The surface this nanobody covers brings together the two ends of its target, a poly(A) polymerase sequence from Lachnospiraceae that may be a single domain of the enzyme. It takes in a short strand at the start of the chain, a helix near the end, and the tail beyond it.

Target: MKLKDNLKGNIEIMEFLEAVKRCRGDVLFQTTEGDSLNLKSQLSEYIFLASALTNDIIQRGEIIIENPADLDYIEKFVD

Starting nanobody: DVQLVESGGGLVQPGGSLRLSCAASESIVGKNHMAWYRQGPGEQRELVAVIRTNGKLQYADSVKGRFTISRDNAKNMVYLLMSNLRPEDTAVYYCNRLEKGPWGQGTQVTVSS

Here is the predicted structure of the unmutated complex.
């Protein structure tokens, strides 16, 4: 079972990405159009960061937590 | 330490329904993400349903539309209403906080014709 959550609207992006690195499983950011970024990838991390700084992409996508035990690391960033 | 006592399991025919209950020894149900897990013969324990502290409900695809998780914070109880049961739902069912913690004995659900 995967957990599907939204990012909170006003999070510290770098802190969030550091928390994702501590996760055991993958953490995906999925857009409403079905595009998917694995936030544990350095390239995807850069793309996500750049997009978050220039528009409101965070509010239009979902976070998919592939290992539910990883919620402990990122709980404060999602709702 | 928190103790969890599951009950309400039994033998049921395919298509039947059961309601499982989970009693927690401490006032934790409203303060934690609560979950039901199940473990079939020779299988690893799997997460099937979650109720988040904010009331959000999440389900495994295999049970979505058939199972309903709920809670009663005042009674410190968590429930799993299972309907349209299938033989593959046969397992020992456990409740717990979504975080790692002590496990109860579980309650056996057997779906067989």
């Amino acid at each position: 079972m995967k957990l599907k959550d939204n990012l909170k609207g006003n999070i510290e992006i770098m802190e969030f990405l550091e928390a994702v690195k501590r996760c055991r499983g993958d953490v995906l950011f999925q857009t409403t159009e079905g595009d998917s970024l694995n936030l544990k990838s350095q390239l995807s991390e850069y793309i996500f960061l750049a997009s978050a700084l220039t528009n409101d992409i965070i509010q239009r996508g979902e976070i998919i937590i592939e290992n539910p035990a990883d919620l402990d690391y990122i709980e404060k960033f999602v709702d | 330490d928190v103790q969890l006592v599951e009950s309400g399991g039994g033998l049921v025919q395919p298509g039947g329904s059961l309601r499982l209950s989970c009693a927690a020894s401490e006032s934790i149900v409203g303060k934690n993400h609560m979950a039901w897990y199940r473990q079939g013969p020779g299988e690893q324990r799997e997460l099937v349903a979650v109720i988040r502290t904010n009331g959000k409900l999440q389900y495994a695809d295999s049970v979505k539309g058939r199972f309903t998780i709920s809670r009663d914070n005042a009674k410190n109880m968590v429930y799993l209403l299972m309907s349209n049961l299938r033989p593959e739902d046969t397992a020992v069912y456990y409740c717990n906080r979504l975080e790692k913690g002590p496990w109860g004995q579980g309650t056996q659900v057997t779906v067989s014709s």

Every structure here is modelled, and every verdict on binding comes from a computed assessment of the interface, never from a measurement. Residues are numbered sequentially along each chain, with no antibody numbering scheme.

At the outset, the binder's Arg52 and Lys56 form salt bridges with target Asp5, while its Lys56 and Gln58 hydrogen-bond to the backbone of target Lys4. Binder His33 meets the helix, and framework residues Leu47 and Ala60 rest against target Met1. Each round makes one or more swaps in the incumbent, the best binder so far, and is judged against it.

Round 1. What does Gly30Ser do in CDR1?

Result: The swap is predicted to be tolerated, and the incumbent stays. Neither glycine nor serine makes a lasting contact with the target, so the added hydroxyl apparently has nothing to engage.

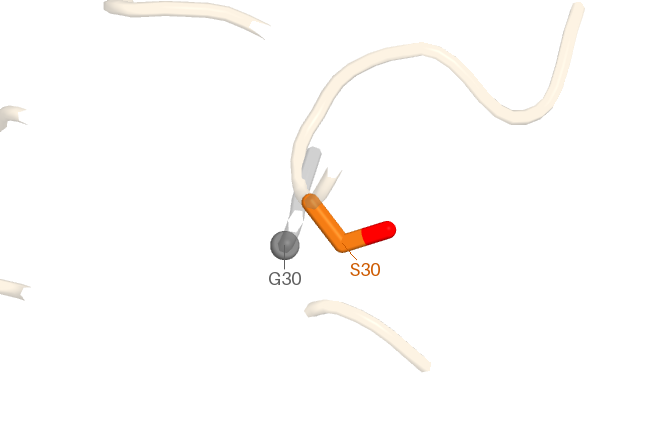
Gly30Ser, with the old side chain gray and the new one orange; target residues, blue in close-ups, are too distant to appear. Here and below, any dashes link polar atoms that lie close in one sampled model; the text goes by what most predictions agree on, which may be fewer bonds.

Round 2. How does Gln58His in CDR2 fare?

Result: Predicted affinity holds level, so Gln58 is retained. Histidine gives up the hydrogen bond to the backbone of target Lys4 and lies against Met1 and Leu3 instead. Elsewhere, binder Lys56 gains a bond to the backbone of target Asp79, and binder Leu98 settles against target Pro68. These gains may offset the lost bond.

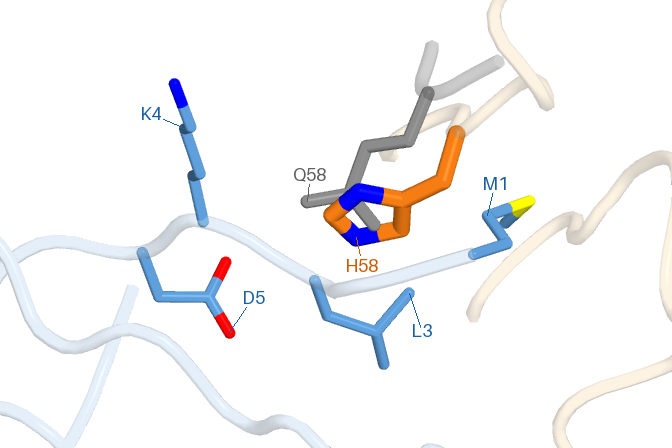
Gln58His beside target Met1, Leu3, Lys4 and Asp5.

Round 3. What follows from Lys56Arg in CDR2 together with Leu98Phe in CDR3?

Result: The pair is predicted to impair binding and is dropped. Arginine keeps the salt bridge to target Asp5, but its backbone partner changes from Lys4 to Asp79. Phenylalanine presses against target Leu3, Pro68 and Leu71, which leucine only grazed. These contacts do not explain the decline, and neither swap can be singled out.

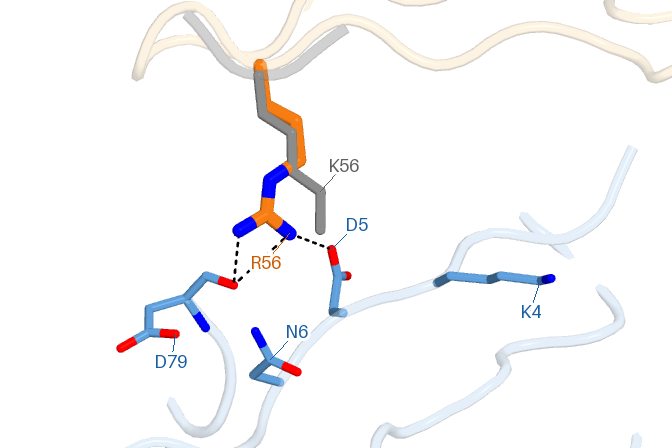
Lys56Arg with target Lys4, Asp5, Asn6 and Asp79.

Round 4. What happens with His33Trp in CDR1?

Result: Predicted affinity falls steeply, and His33 stays. Histidine rested against target Leu71 and Glu75 and hydrogen-bonded to the latter. With tryptophan, the binder cannot be placed reliably. The larger double ring may simply not fit against the helix.

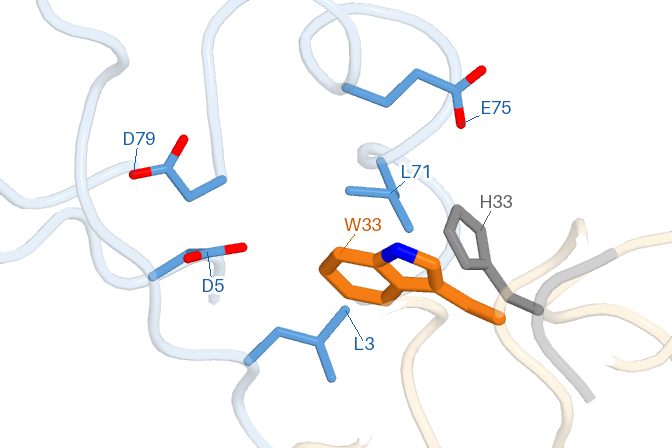
His33Trp near target Leu3, Asp5, Leu71, Glu75 and Asp79.

Round 5. How does the design respond to Leu98Lys?

Result: This swap is predicted to be harmless, but it is not adopted. Leucine's light touch on target Leu3, Pro68 and Leu71 gives way to an equally light touch on Asp72, with no salt bridge. Binder Val50 also loses contact with target Met1. Position 98 seems to contribute little in this design.

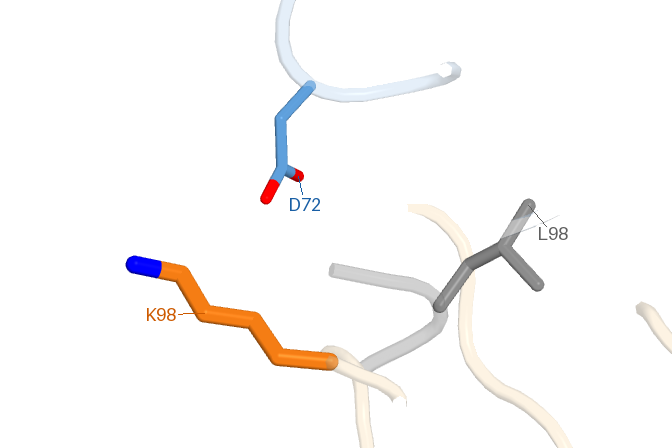
Leu98Lys near target Asp72, with the old binder laid onto the new pose.

Round 6. What comes of combining Arg52Lys in CDR2 with Glu99Leu in CDR3?

Result: The combination is predicted to be severely damaging and is discarded. Arginine both paired with target Asp5 and lay against Leu71, whereas Glu99 had no stable partner. The variant has no dependable pose. Lysine preserves the charge but lacks arginine's broad, flat tip, which could matter, although the swap at 99 may also be responsible.

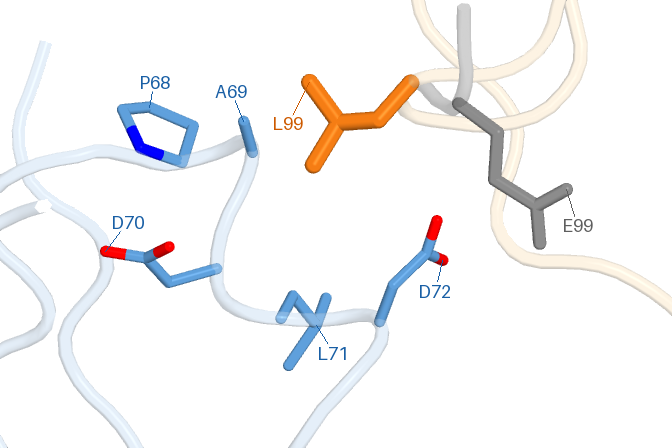
Glu99Leu near target Pro68, Ala69, Asp70, Leu71 and Asp72.

Round 7. And Arg52Pro with Glu99Gln?

Result: Predicted affinity drops, so the incumbent stands. Again the model settles on no clear pose. Proline cannot replace arginine's salt bridge to target Asp5, and it constrains the loop backbone. That is a plausible cause, but its effect cannot be separated from that of Gln99.

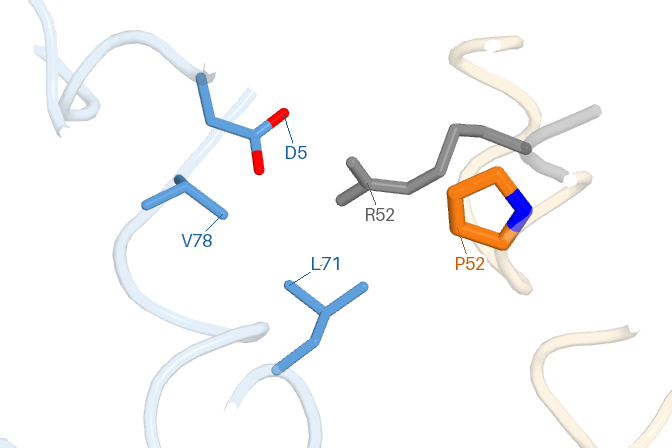
Arg52Pro with target Asp5, Leu71 and Val78.

Round 8. What does Arg52Tyr do?

Result: It is predicted to improve binding, and this design becomes the incumbent. Tyrosine replaces the salt bridge to target Asp5 with a hydrogen bond and packs against both Asp5 and Leu71, while binder Val50 loses contact with target Met1. The site appears not to need a positive charge here. A ring tipped with a hydroxyl can serve a greasy neighbor and an acidic one at once.

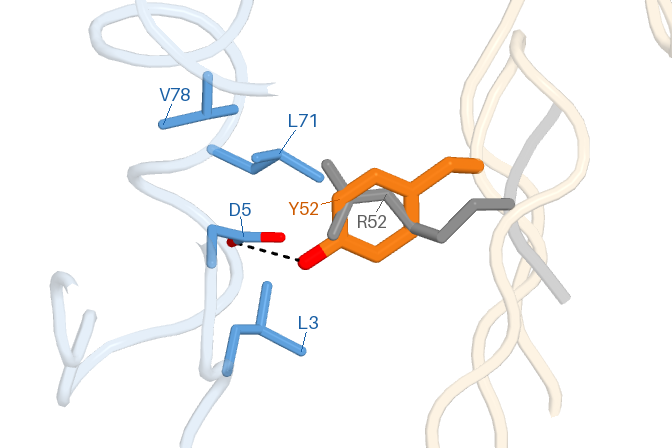
Arg52Tyr among target Leu3, Asp5, Leu71 and Val78.

Round 9. What is the effect of Gln58Glu plus Leu98Ile?

Result: Together they are predicted to be very harmful, and neither is kept. In the incumbent, Gln58 lies against target Leu3 and Lys4 and bonds to the Lys4 backbone, while Leu98 contacts target Leu71. The variant yields no trustworthy pose. Glutamate loses the amide's hydrogen-bond donor and brings negative charge near target Asp5, a possible explanation, though isoleucine may contribute.

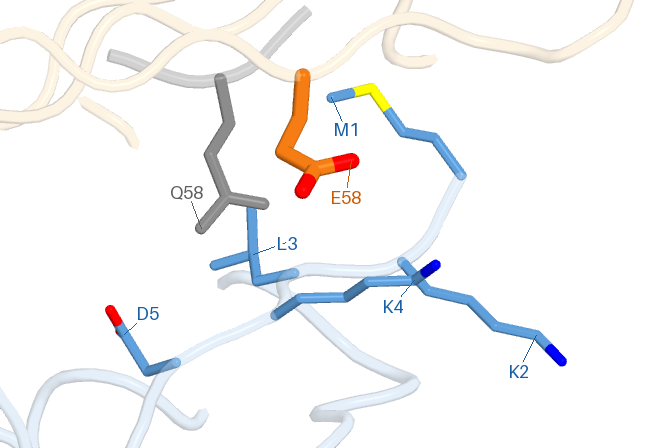
Gln58Glu beside the target stretch from Met1 to Asp5.

Round 10. How does Lys100Tyr in CDR3 turn out?

Result: The swap is predicted to impair binding, so Lys100 remains. In the incumbent, lysine forms a salt bridge with target Asp72, while tyrosine finds no consistent partner. Binder Val50 regains its contact with target Met1, but that apparently cannot make up for the lost charge pair.

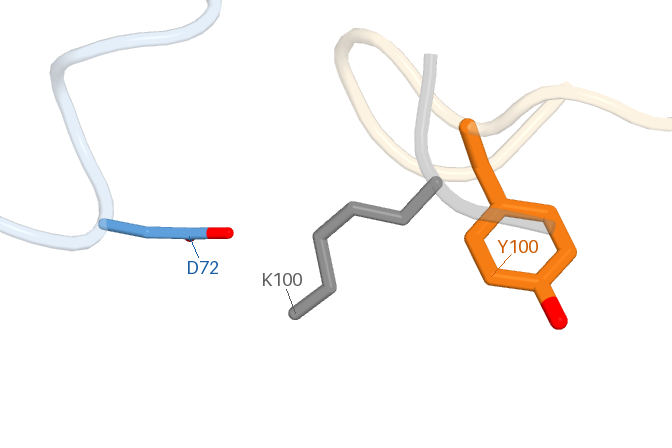
Lys100Tyr next to target Asp72.

Round 11. What about Gln58Asp with Tyr59Phe, neighbors in CDR2?

Result: Predicted affinity falls sharply, and the pair is set aside. No reliable pose emerges. Gln58 had packed against the target's strand and bonded to its backbone, whereas Tyr59 only brushed target Met1. As in round 9, an acid at 58 is a suspect, but this round alone cannot separate the two swaps.

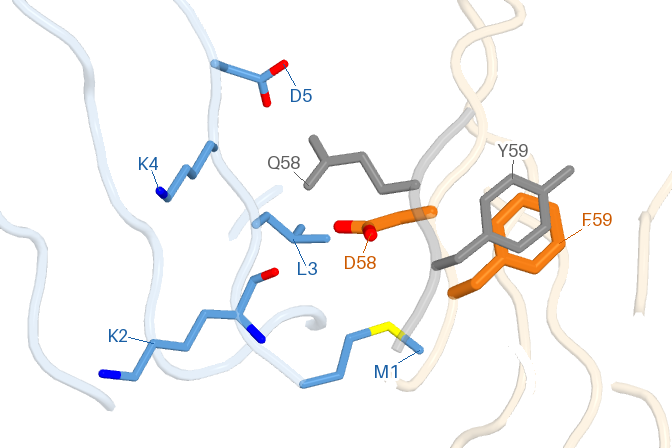
Gln58Asp and Tyr59Phe with the target stretch from Met1 to Asp5.

Round 12. What does His33Asn bring?

Result: The swap is predicted to be advantageous, and it joins Tyr52 in a new incumbent. Asparagine no longer packs against target Glu75 but keeps the hydrogen bond to it, stays against Leu71, and adds a hydrogen bond to Asp72. A compact amide seems well suited to reaching both acids on the helix, which also fits the poor showing of bulky tryptophan.

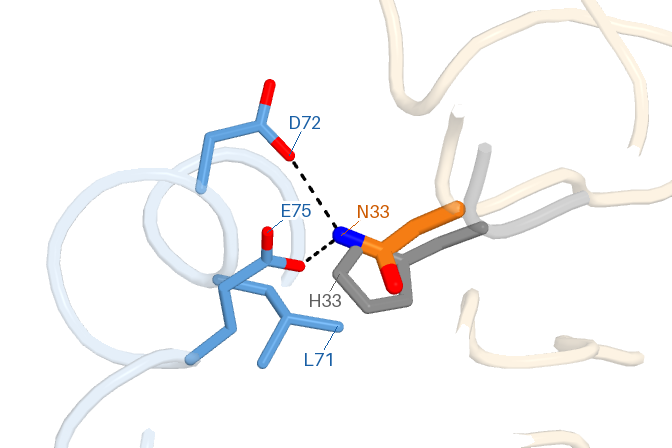
His33Asn facing target Leu71, Asp72 and Glu75.

Round 13. What does Tyr59Phe do by itself?

Result: It is predicted to be tolerated, with no gain to displace the incumbent. Either ring just skims target Met1, so the hydroxyl appears dispensable. This points to Gln58Asp as the likely cause of the loss in round 11, although that design still had His33.

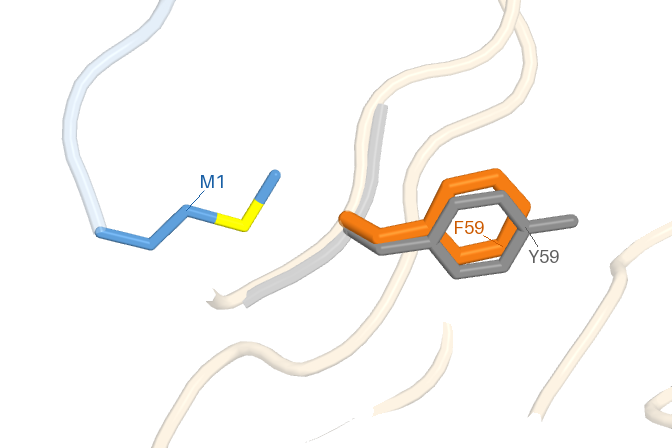
Tyr59Phe near target Met1.

Round 14. How does Tyr59Ile compare?

Result: Predicted affinity is essentially unchanged, and Tyr59 stays. Isoleucine makes the same marginal contact with target Met1 as tyrosine. This position on the edge of the interface does not seem to need an aromatic ring.

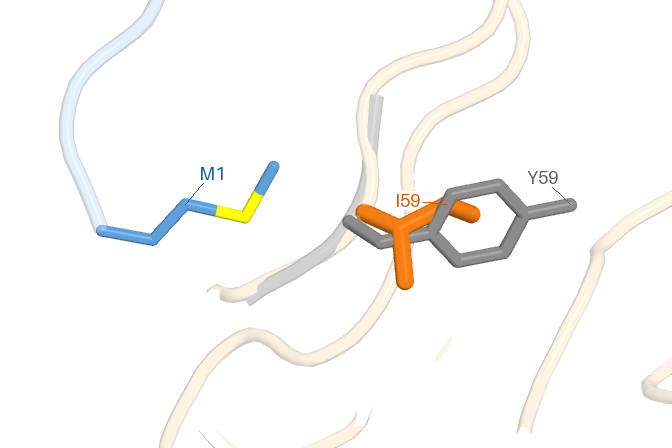
Tyr59Ile near target Met1.

Round 15. What follows from Lys56Gly?

Result: This swap is predicted to be highly damaging and is rejected. Lysine supplied a salt bridge to target Asp5 and a hydrogen bond to the Lys4 backbone. Glycine can supply neither side-chain contact, and the binder's placement becomes uncertain. Lys56 probably acts as an anchor, though glycine may also loosen the loop.

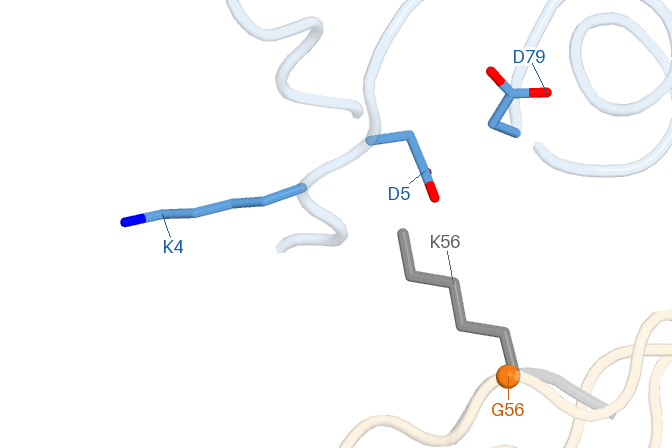
Lys56Gly with target Lys4, Asp5 and Asp79, the variant laid onto the earlier design's pose.

Round 16. What happens with Tyr52Asp?

Result: Predicted affinity plunges, so Tyr52 is kept. The hydrogen bond to target Asp5 and the packing against Asp5 and Leu71 all disappear. In their place a carboxylate sits close to Asp5, where the two negative charges should repel. Added contact between binder Gln58 and target Lys4 does not compensate.

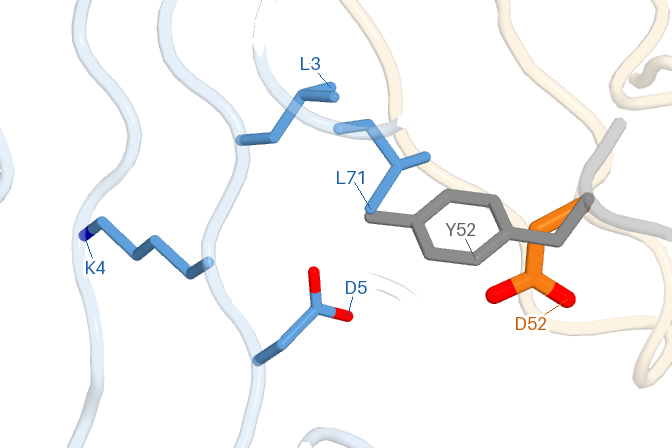
Tyr52Asp with target Leu3, Lys4, Asp5 and Leu71.

Round 17. What about Tyr52His?

Result: Histidine is predicted to impair binding greatly, and the incumbent holds. It still lies against target Leu71 but loses both the hydrogen bond and the packing with Asp5, while binder Val50 picks up contact with target Leu3. A ring alone is apparently not enough, and this shorter side chain may be unable to reach both partners.

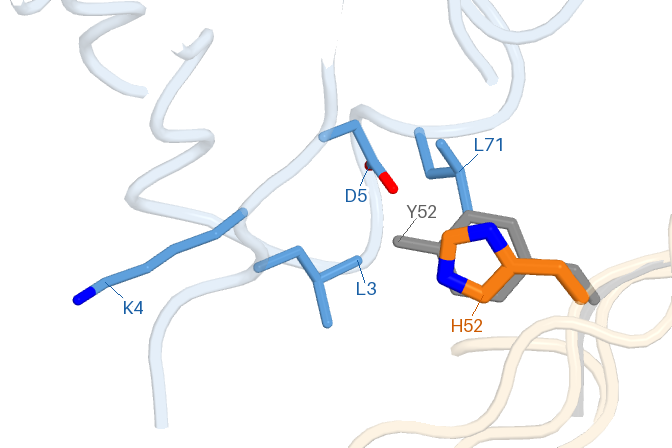
Tyr52His with target Leu3, Lys4, Asp5 and Leu71.

Round 18. How do Tyr52Glu and Tyr59Thr fare together?

Result: They are predicted to be harmful and are not carried forward. Glutamate keeps contact with target Leu71 but puts a like charge beside Asp5, while threonine, like tyrosine, scarcely meets target Met1. Binder Asn33 loses its packing on target Leu71 and its bond to Asp72, although binder Gln58 and Glu99 gain contacts with target Lys4 and Pro68, respectively. Earlier rounds make the acid at 52 the likelier cause, but it is not isolated here.

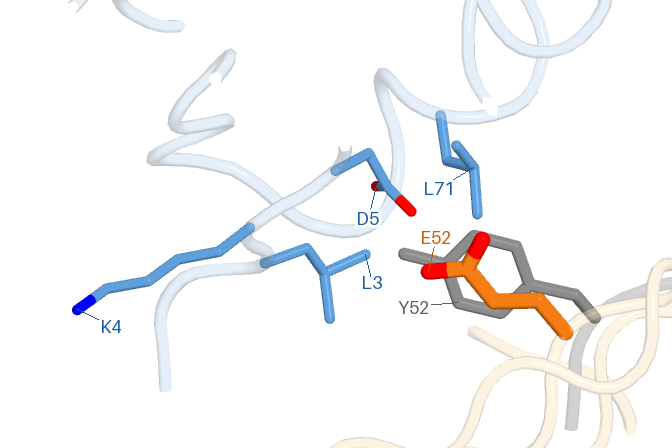
Tyr52Glu with target Leu3, Lys4, Asp5 and Leu71.

Round 19. What comes of Asn54Ser with Tyr59Phe, both in CDR2?

Result: Predicted affinity rises, and both swaps enter the incumbent. Position 54 trades a faint contact with target Asp79 for one with Glu75, and position 59 still only grazes target Met1. The clear gain is next door, where binder Thr53 now hydrogen-bonds to target Glu75 through both backbone and side chain. Since Tyr59Phe alone changed little, serine may be letting the loop settle closer to the helix, though it is never tested without Phe59.

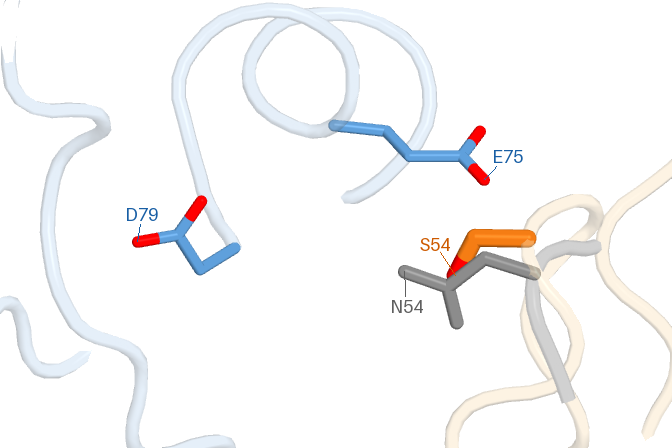
Asn54Ser near target Glu75 and Asp79.

The best design overall carries His33Asn, Arg52Tyr, Asn54Ser and Tyr59Phe. It is predicted to bind far better than the starting nanobody, although confidence in its modelled interface is only moderate.

Final nanobody: DVQLVESGGGLVQPGGSLRLSCAASESIVGKNNMAWYRQGPGEQRELVAVIYTSGKLQFADSVKGRFTISRDNAKNMVYLLMSNLRPEDTAVYYCNRLEKGPWGQGTQVTVSS

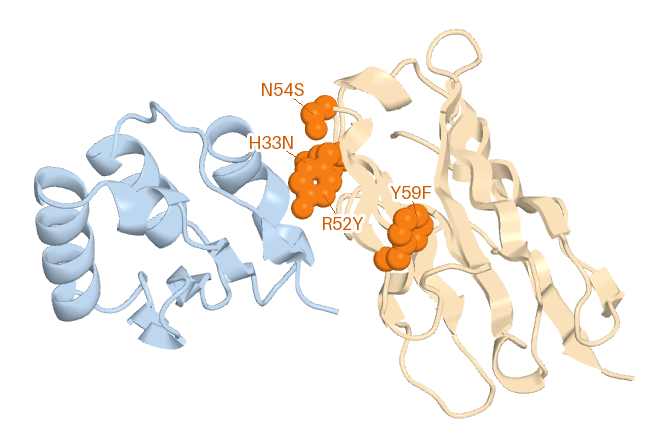
The final complex, with the target pale blue, the binder pale orange, and side chains that differ from the start as orange spheres.

For this target, the predictions favor hydrogen-bond donors and well-placed positive charges facing the acids Asp5, Asp72 and Glu75, together with packing against Leu71. On the strand side, the binder does best with tyrosine at 52 to span target Asp5 and Leu71, and lysine at 56 to pair with Asp5. Glutamine at 58 bonds to target Asp5 and the Lys4 backbone in the final model, though histidine is tolerated. On the helix side, the predictions favor a small amide at 33 to reach target Asp72 and Glu75, lysine at 100 to pair with Asp72, and a loop that brings binder Thr53 to Glu75, as seen with Ser54 and Phe59. Binder Leu47 and Ala60 cover target Met1 but are never varied.

Binder positions 30 and 59 look permissive, and 98 accepts lysine in the starting design. The predictions argue against acids at 52 and probably 58, histidine at 52, tryptophan's bulk at 33, and giving up the positive charge at 56 or 100.